# A nanobody against a nuclear transport factor 2 family protein

The target is a nuclear transport factor 2 family protein from Actinomycetota, possibly one domain of a longer chain.

Target sequence: MTRVRAESSGGAMDPQKVLALCREHAGAEAEYDVERVLATLVAQPRFEFFPLRKHITGRASIEKFYREQYPKFGPTVAGYEVIGEWTNEIAALQEYTIDVTEADGSTTRYYVISMMPGDDETGLLTGERLYCDEGFVRALLGPLFDLLQPIV

The binder is a nanobody, numbered sequentially along its chain rather than by an antibody scheme.

Starting design: QVQLVETGGGLVQAGGSLRLSCAASGSTSSISLNGWFRQAPGKEREFVATIIKSSGSTYYADSVKGRFTISRDNGKNMVYLQMHSLKPEDTAIYYCAAGVIDYSSGLRFKSYWGQGTQVTVSS

Predicted structure:
């Protein structure tokens, strides 16, 4: 049972607000609404990929991903389903399956945990932390995969 | 679901033009984007173009920019790929794709594909 903390100035985010931001972010992605996606994120967002241990950070890089690469990836998704959600005052997590039609025409099911931390100063998400197979990261990022930076 | 049928493929000489059509039927109101992909013999399927239904924004592979145009008809479930200045390397089976959102049991997303139409560009 998740304890809900009353919001006060300078305190942790309300877990339900974090979850609502996470759902807005995912819904905007599904609708390819770049402006709504970016509106859920802080000024310098960071996407991290594990166990790969790499990241892409910054408004320009994340915007490039959503404007240029994500629309090329999206049509290859044969299916997507959230199978679990959790939240606390720090982050929301979504566990989902995603079926990707690969370049050779075969379909691969990936299992992903996406953690989306909230920033209590802005009331926005700082980014995403994905725990998933490298094959999924390659499919998602396409050519941008080669621009990933190591997490030190 | 959604069924997609491509038409308009055929044989054309280099430098020529073709217009591909994609008719969508079934539960089409939930389509959020349409796209075109192609696959040449012995090669992997590659992205060609995408159009976002809500904004009308379009995206193209570098190899087709300035030569191909993706569009939707107002009030129709039709998507087009207008191809100009065709080259032999454009020879491929062209597939129409549609991404569909389902909110009824949380967020779900699914893509549907047509069976493809052959485009052959001769020198």
């Amino acid at each position: 049972m998740t304890r809900v903390r009353a919001e006060s100035s300078g305190g942790a985010m309300d877990p339900q607000k974090v979850l609502a931001l996470c759902r807005e972010h995912a819904g905007a992605e599904a609708e390819y609404d770049v402006e709504r996606v970016l509106a859920t994120l802080v000024a310098q967002p960071r996407f991290e990929f594990f166990p790969l241990r790499k990241h892409i950070t910054g408004r320009a890089s994340i915007e490039k991903f959503y404007r240029e690469q994500y629309p090329k990836f999206g049509p290859t998704v044969a299916g997507y389903e959230v199978i679990g959600e959790w939240t606390n005052e720090i982050a929301a997590l979504q566990e989902y399956t995603i079926d990707v039609t690969e370049a050779d025409g075969s379909t691969t099911r990936y299992y992903v945990i996406s953690m989306m931390p909230g920033d209590d100063e802005t009331g926005l998400l700082t980014g995403e932390r994905l725990y998933c197979d490298e094959g999924f990261v390659r499919a998602l990022l396409g050519p941008l995969f080669d621009l990933l930076q190591p997490i030190v | 679901q959604v069924q997609l049928v491509e038409t308009g493929g055929g044989l054309v000489q280099a430098g020529g033009s073709l217009r591909l059509s994609c008719a969508a039927s079934g539960s089409t109101s939930s389509i959020s984007l349409n796209g075109w992909f192609r696959q040449a013999p012995g090669k992997e399927r590659e992205f060609v173009a995408t159009i976002i239904k809500s904004s009308g924004s379009t995206y193209y592979a570098d190899s087709v920019k300035g030569r191909f145009t993706i569009s939707r008809d107002n009030g129709k479930n039709m998507v087009y790929l207008q191809m100009h200045s065709l080259k032999p390397e454009d020879t491929a089976i062209y597939y129409c794709a549609a991404g569909v959102i389902d909110y009824s049991s949380g967020l779900r997303f699914k893509s549907y594909w047509g069976q493809g139409t052959q485009v052959t560009v001769s020198s």

The target site spans a helical stretch from A26 to E31, the adjoining loop residues Y32 and D33, a helical surface around P71 and P75, and a strand carrying Y80. All structures and binding effects here are computed predictions, not experimental results. Each mutant is made from the working design, the best so far, and compared with it.

## CDR3 and CDR1 at the helices and strand

What happens when CDR3 receives L107F and R108D?

Prediction: The mutant is far inferior by the score. In the starting design, binder L107 rests against target A26, A30 and Y80, and binder R108 against target E81. The mutant has no reliable pose. A bulky ring may crowd the helix, or the aspartate may repel E81, but the two effects cannot be separated.

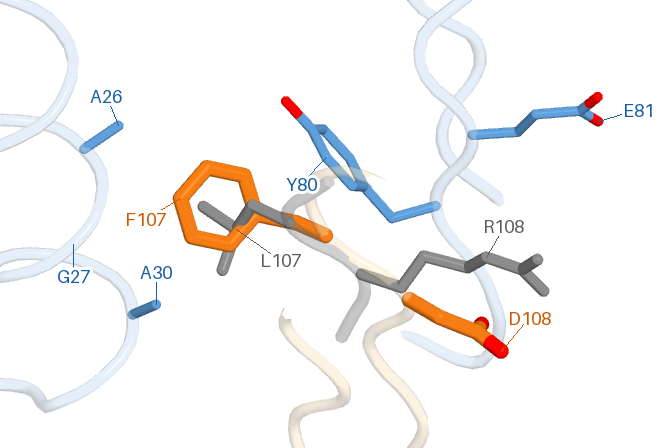
Binder edits L107F and R108D beside target A26, A30, Y80 and E81, with old side chains gray, new ones orange and target residues blue. In every panel, a dashed line is a polar contact in that particular model; the description keeps to bonds found in a majority of the models.

How does the pair I101V and R108S fare?

Prediction: By the score, this mutant is far superior, and it becomes the working design. Binder I101 touches target A30 and E31, whereas valine keeps only A30. Serine at 108 gives up target E81 and just grazes Y80. Elsewhere, binder L33 gains target P71 and binder L107 gains G27, although some hydrogen bonds disappear. Smaller side chains may let the loops settle better, but neither edit can be credited alone.

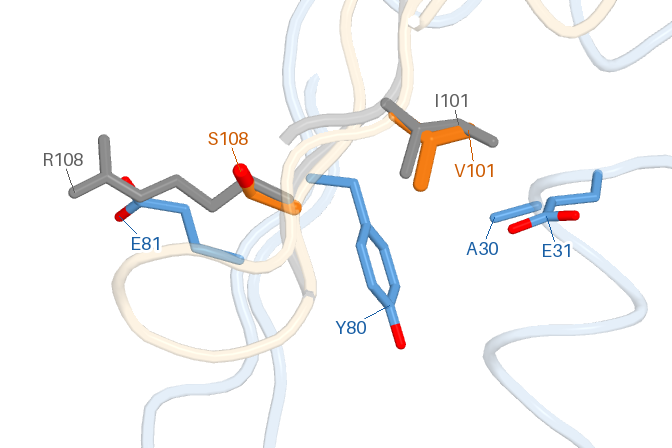
I101V and R108S with target A30, E31, Y80 and E81.

What follows from L33F in CDR1 with F109Q in CDR3?

Prediction: The result is inferior by the score, and neither edit stays. Binder L33 contacts target Y32, P71 and P75, and phenylalanine there loses P71. Glutamine at 109 retains the backbone hydrogen bond to target Y80 but loses the ring's packing against A30, V77 and Y80. A flexible polar side chain is probably a poor substitute on this nonpolar patch, though L33F may share the cost.

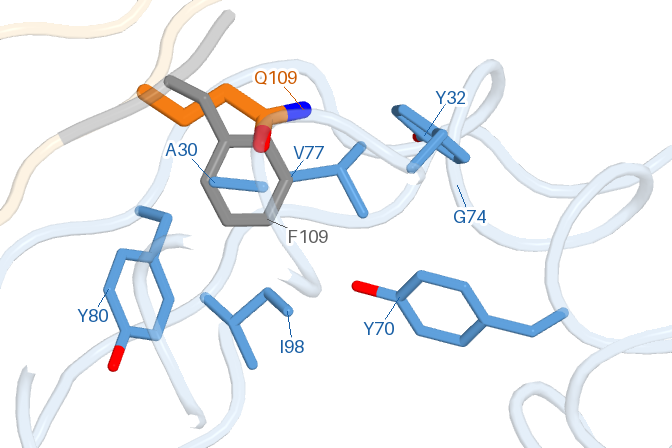
F109Q among target A30, V77 and Y80.

## CDR2 and the surface around target P71 and P75

What does Y59I do in CDR2?

Prediction: This single edit is far superior by the score and joins the working design. Tyrosine lies against target R67 and P71, while isoleucine lies against P71 and K72. In the framework, binder R45 gains hydrogen bonds to the backbone of target T101 and A103. A compact hydrocarbon side chain seems to suit the proline ring and the nonpolar stem of the lysine.

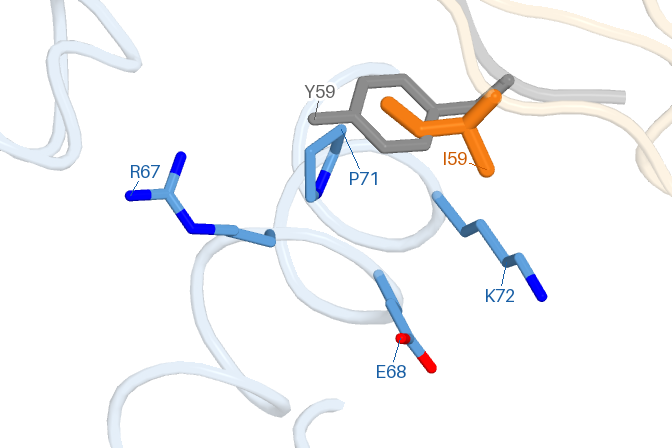
Y59I near target R67, E68, P71 and K72.

What is the effect of I52T together with G99V?

Prediction: The mutant is superior by the score, so both edits carry forward. Binder G99, in CDR3, has no lasting target contact, but valine reaches Y32, G74 and P75, plausibly filling a gap. Threonine at 52 keeps target Y32 and releases P71. Nearby, binder S54 gains a hydrogen bond to the backbone of target Y32 and a contact with D33. Either edit could contribute.

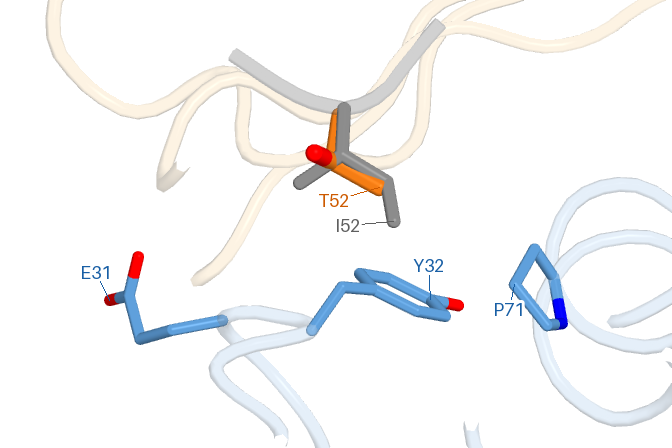
I52T beside target E31, Y32 and P71.

How does the interface respond to L33A and V99S?

Prediction: The score marks this mutant as far inferior, and it is set aside. Binder L33 and V99 both pack against target Y32 and P75. After the edits the pose shifts, with alanine touching target E31 and Y32 and serine hydrogen-bonding to the backbone of A30. Neither reaches P75, suggesting that nonpolar bulk here helps hold the nanobody in place.

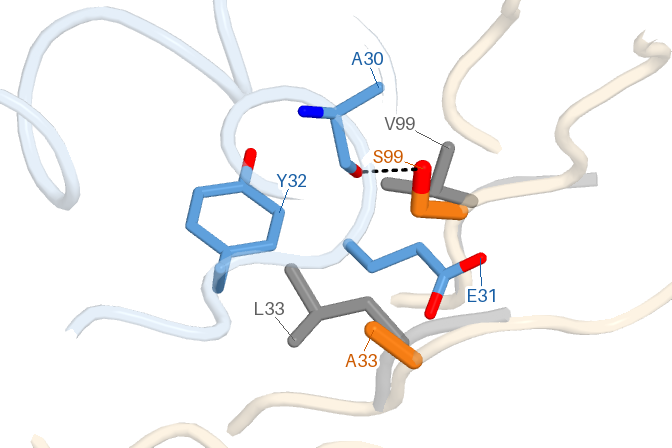
L33A and V99S with target A30, E31 and Y32, the old binder laid onto the new pose.

What comes of S111L in CDR3?

Prediction: Leucine is far inferior by the score, so serine remains. Binder S111 hydrogen-bonds to the backbone of target P75 and V77. Leucine touches both residues but has no hydroxyl, and its own backbone pairs with target A78 instead of V77. Binder V99 also loses target G74 and P75. Exposed backbone groups apparently favor a small polar partner here.

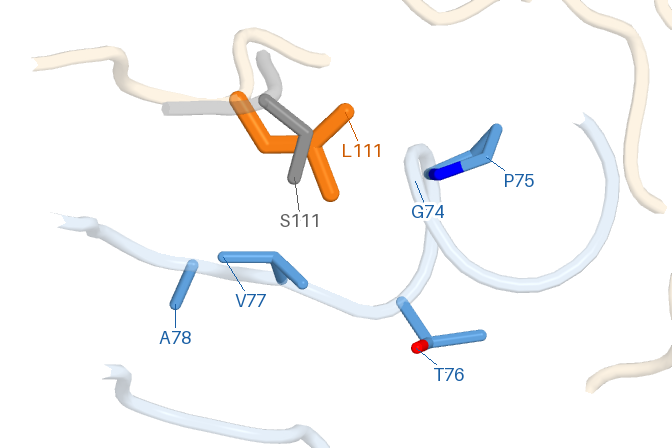
S111L along target G74, P75, T76, V77 and A78.

## The loops around target A30 to D33

What happens with S32I and L107Y?

Prediction: This pair is inferior by the score and is not kept. Isoleucine at binder position 32 holds on to target Y32 but loses E31 and the serine's hydrogen bond to the A30 backbone. Tyrosine at 107 keeps target A26 and A30 and trades Y80 for G27. Binder V99 loses target Y32, and binder F109 loses A30. The added bulk may disturb neighboring packing, though which edit matters more is unclear.

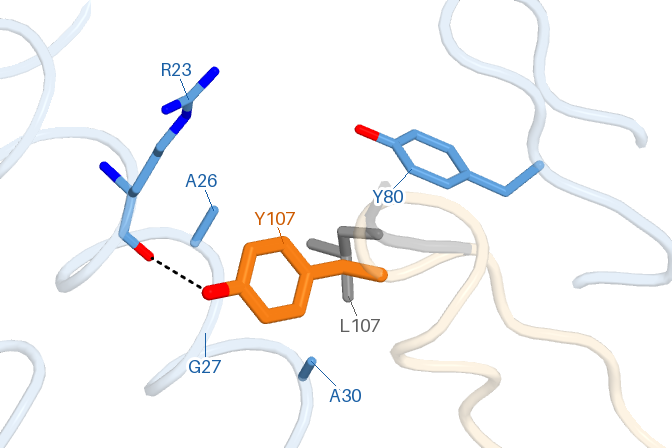
L107Y with target A26, G27, A30 and Y80.

How do I59R and V101I compare with the working design?

Prediction: They are far inferior by the score, and both are dropped. In the working design, binder I59 sits against target E68, P71 and K72. Arginine leaves that patch and forms a salt bridge with target D33 in a shifted pose, while position 101 still touches A30. The new charge pair evidently does not make up for the disruption, although V101I may also contribute.

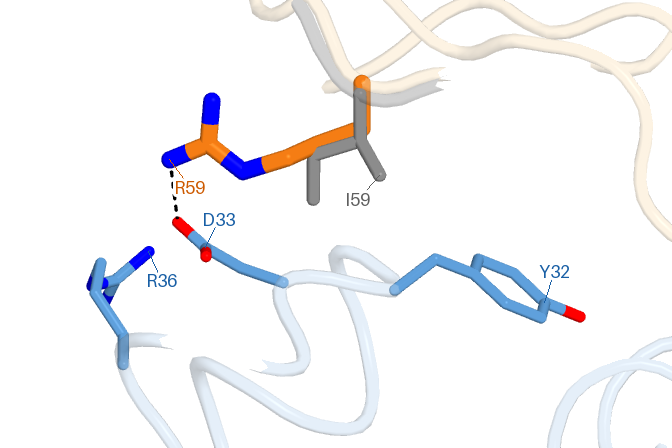
I59R near target Y32, D33 and R36, the old binder laid onto the new pose.

What does S32A do by itself?

Prediction: The mutant is about level by the score, and the working design keeps serine. Alanine loses the hydrogen bond to the target A30 backbone while still contacting E31 and Y32. That bond therefore seems to add little.

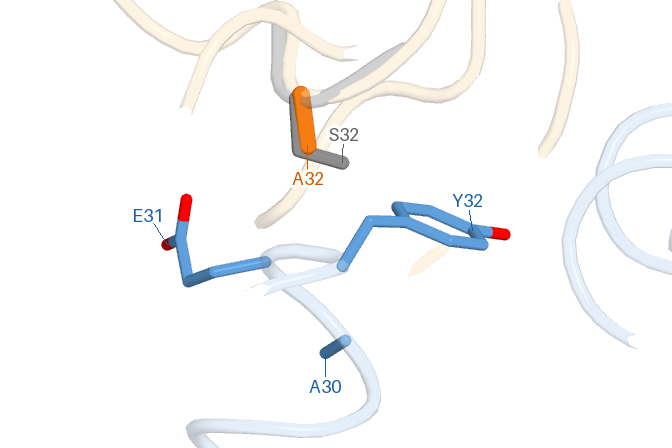
S32A beside target A30, E31 and Y32.

And what about L33D?

Prediction: By the score, aspartate is far inferior, so leucine stays. Binder L33 spans target Y32, P71 and P75, whereas aspartate finds no stable contact and the pose moves. Burying a charge among an aromatic ring and two prolines would cost it its water without supplying a partner, which probably explains the result.

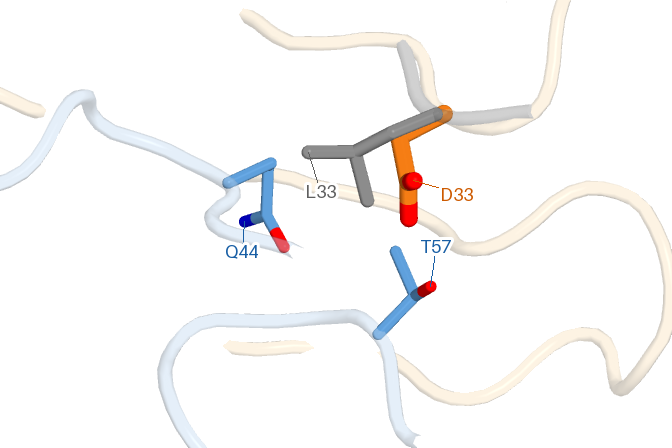
L33D with target Q44 and T57, the old binder laid onto the new pose.

What happens when T52I and I59Y restore the starting CDR2?

Prediction: The reversion is inferior by the score and is not adopted. Binder position 52 touches target Y32 either way. Tyrosine at 59 exchanges target E68 and K72 for R67 while keeping P71, and binder S54 loses its hold on target Y32 and D33. This agrees with the earlier preference for I59 and hints that T52 helps position S54.

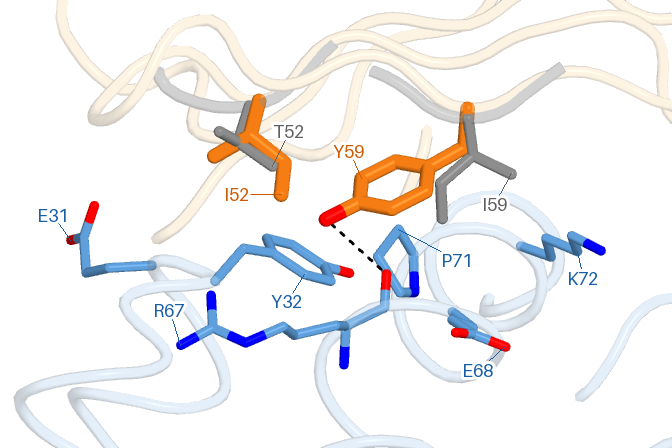
T52I and I59Y with target Y32, R67, E68, P71 and K72.

How does L33V fare alongside A97L?

Prediction: This combination is far inferior by the score, leaving the working design unchanged. Binder A97 only brushes target P75, and leucine makes fuller contact. Valine at 33, however, loses target P71 and P75 and lies against E31 and Y32 in a displaced pose. The resemblance to the L33A mutant suggests that a shorter side chain cannot span the patch, though crowding by binder L97 is also possible.

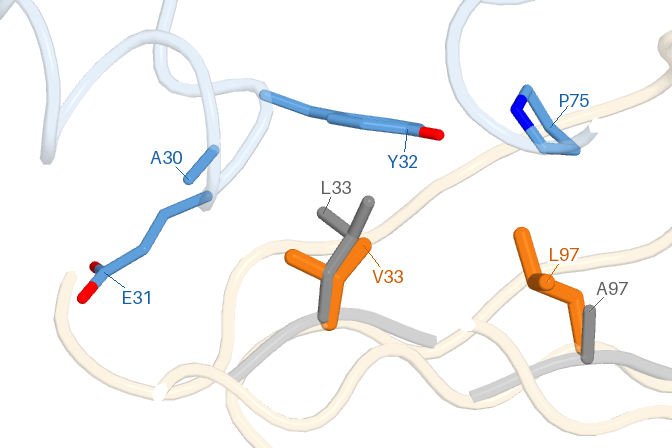
L33V and A97L with target A30, E31, Y32 and P75, the old binder laid onto the new pose.

What is the effect of S32P?

Prediction: Proline is comparable by the score and does not replace serine. Like alanine, it keeps target E31 and Y32 without the hydrogen bond to A30. This binder position appears to accept several compact side chains.

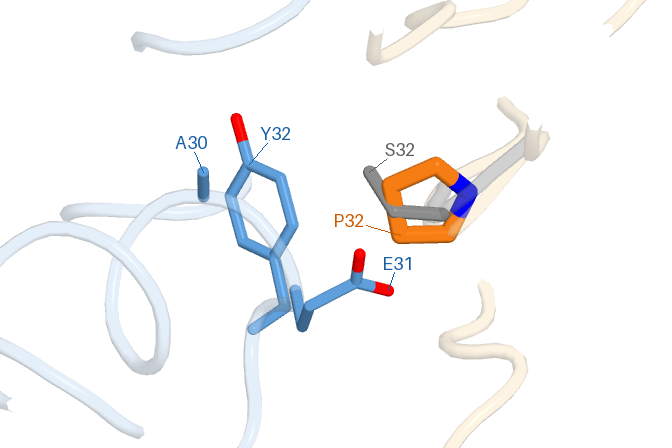
S32P next to target A30, E31 and Y32.

What does S54T change?

Prediction: The score is essentially unchanged, and serine is retained. Both side chains touch target D33, and the hydrogen bond moves from the backbone of target Y32 to that of E31. Either small hydroxyl residue seems able to find a partner here.

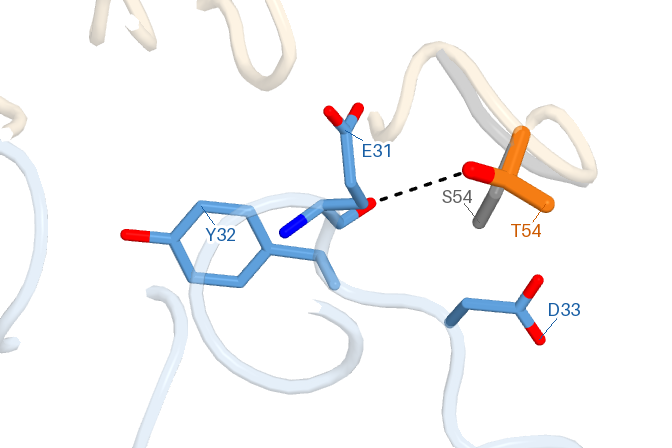
S54T beside target E31, Y32 and D33.

## The whole interface

The best design carries I52T, Y59I, G99V, I101V and R108S. It is far superior to the start by the score, and its interface is predicted with confidence.

Final design: QVQLVETGGGLVQAGGSLRLSCAASGSTSSISLNGWFRQAPGKEREFVATITKSSGSTIYADSVKGRFTISRDNGKNMVYLQMHSLKPEDTAIYYCAAVVVDYSSGLSFKSYWGQGTQVTVSS

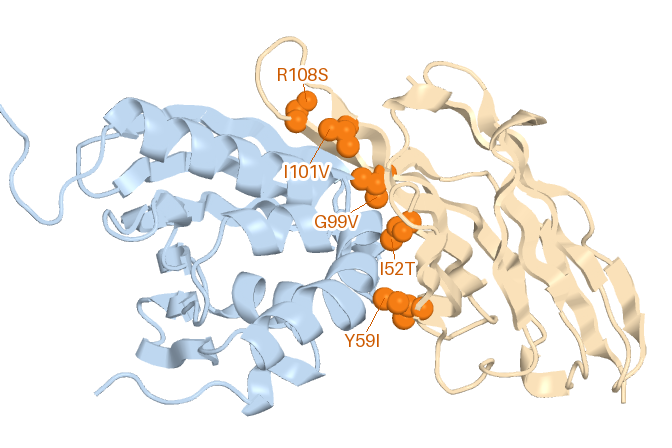
The final complex, with the target pale blue, the binder pale orange and side chains that differ from the start as orange spheres.

The predictions favor a nonpolar center, with binder L33 and V99 against target Y32 and P75, and binder I59 on target P71 and K72. The clearest single-edit evidence supports leucine over aspartate at 33, isoleucine over tyrosine at 59, and serine over leucine at 111, where the hydroxyl meets target backbone.

Paired edits give less certain support for binder L107 and F109 against target A30 and Y80, and for the smaller T52, V101 and S108. Binder position 32 tolerates serine, alanine or proline, and position 54 accepts serine or threonine.

The predictions disfavor charge at binder position 33 and bulk at 111. They also caution, from pairs only, against shortening or enlarging L33, aromatic rings at 107, polar side chains at 99 or 109, aspartate at 108, arginine at 59 and leucine at 97.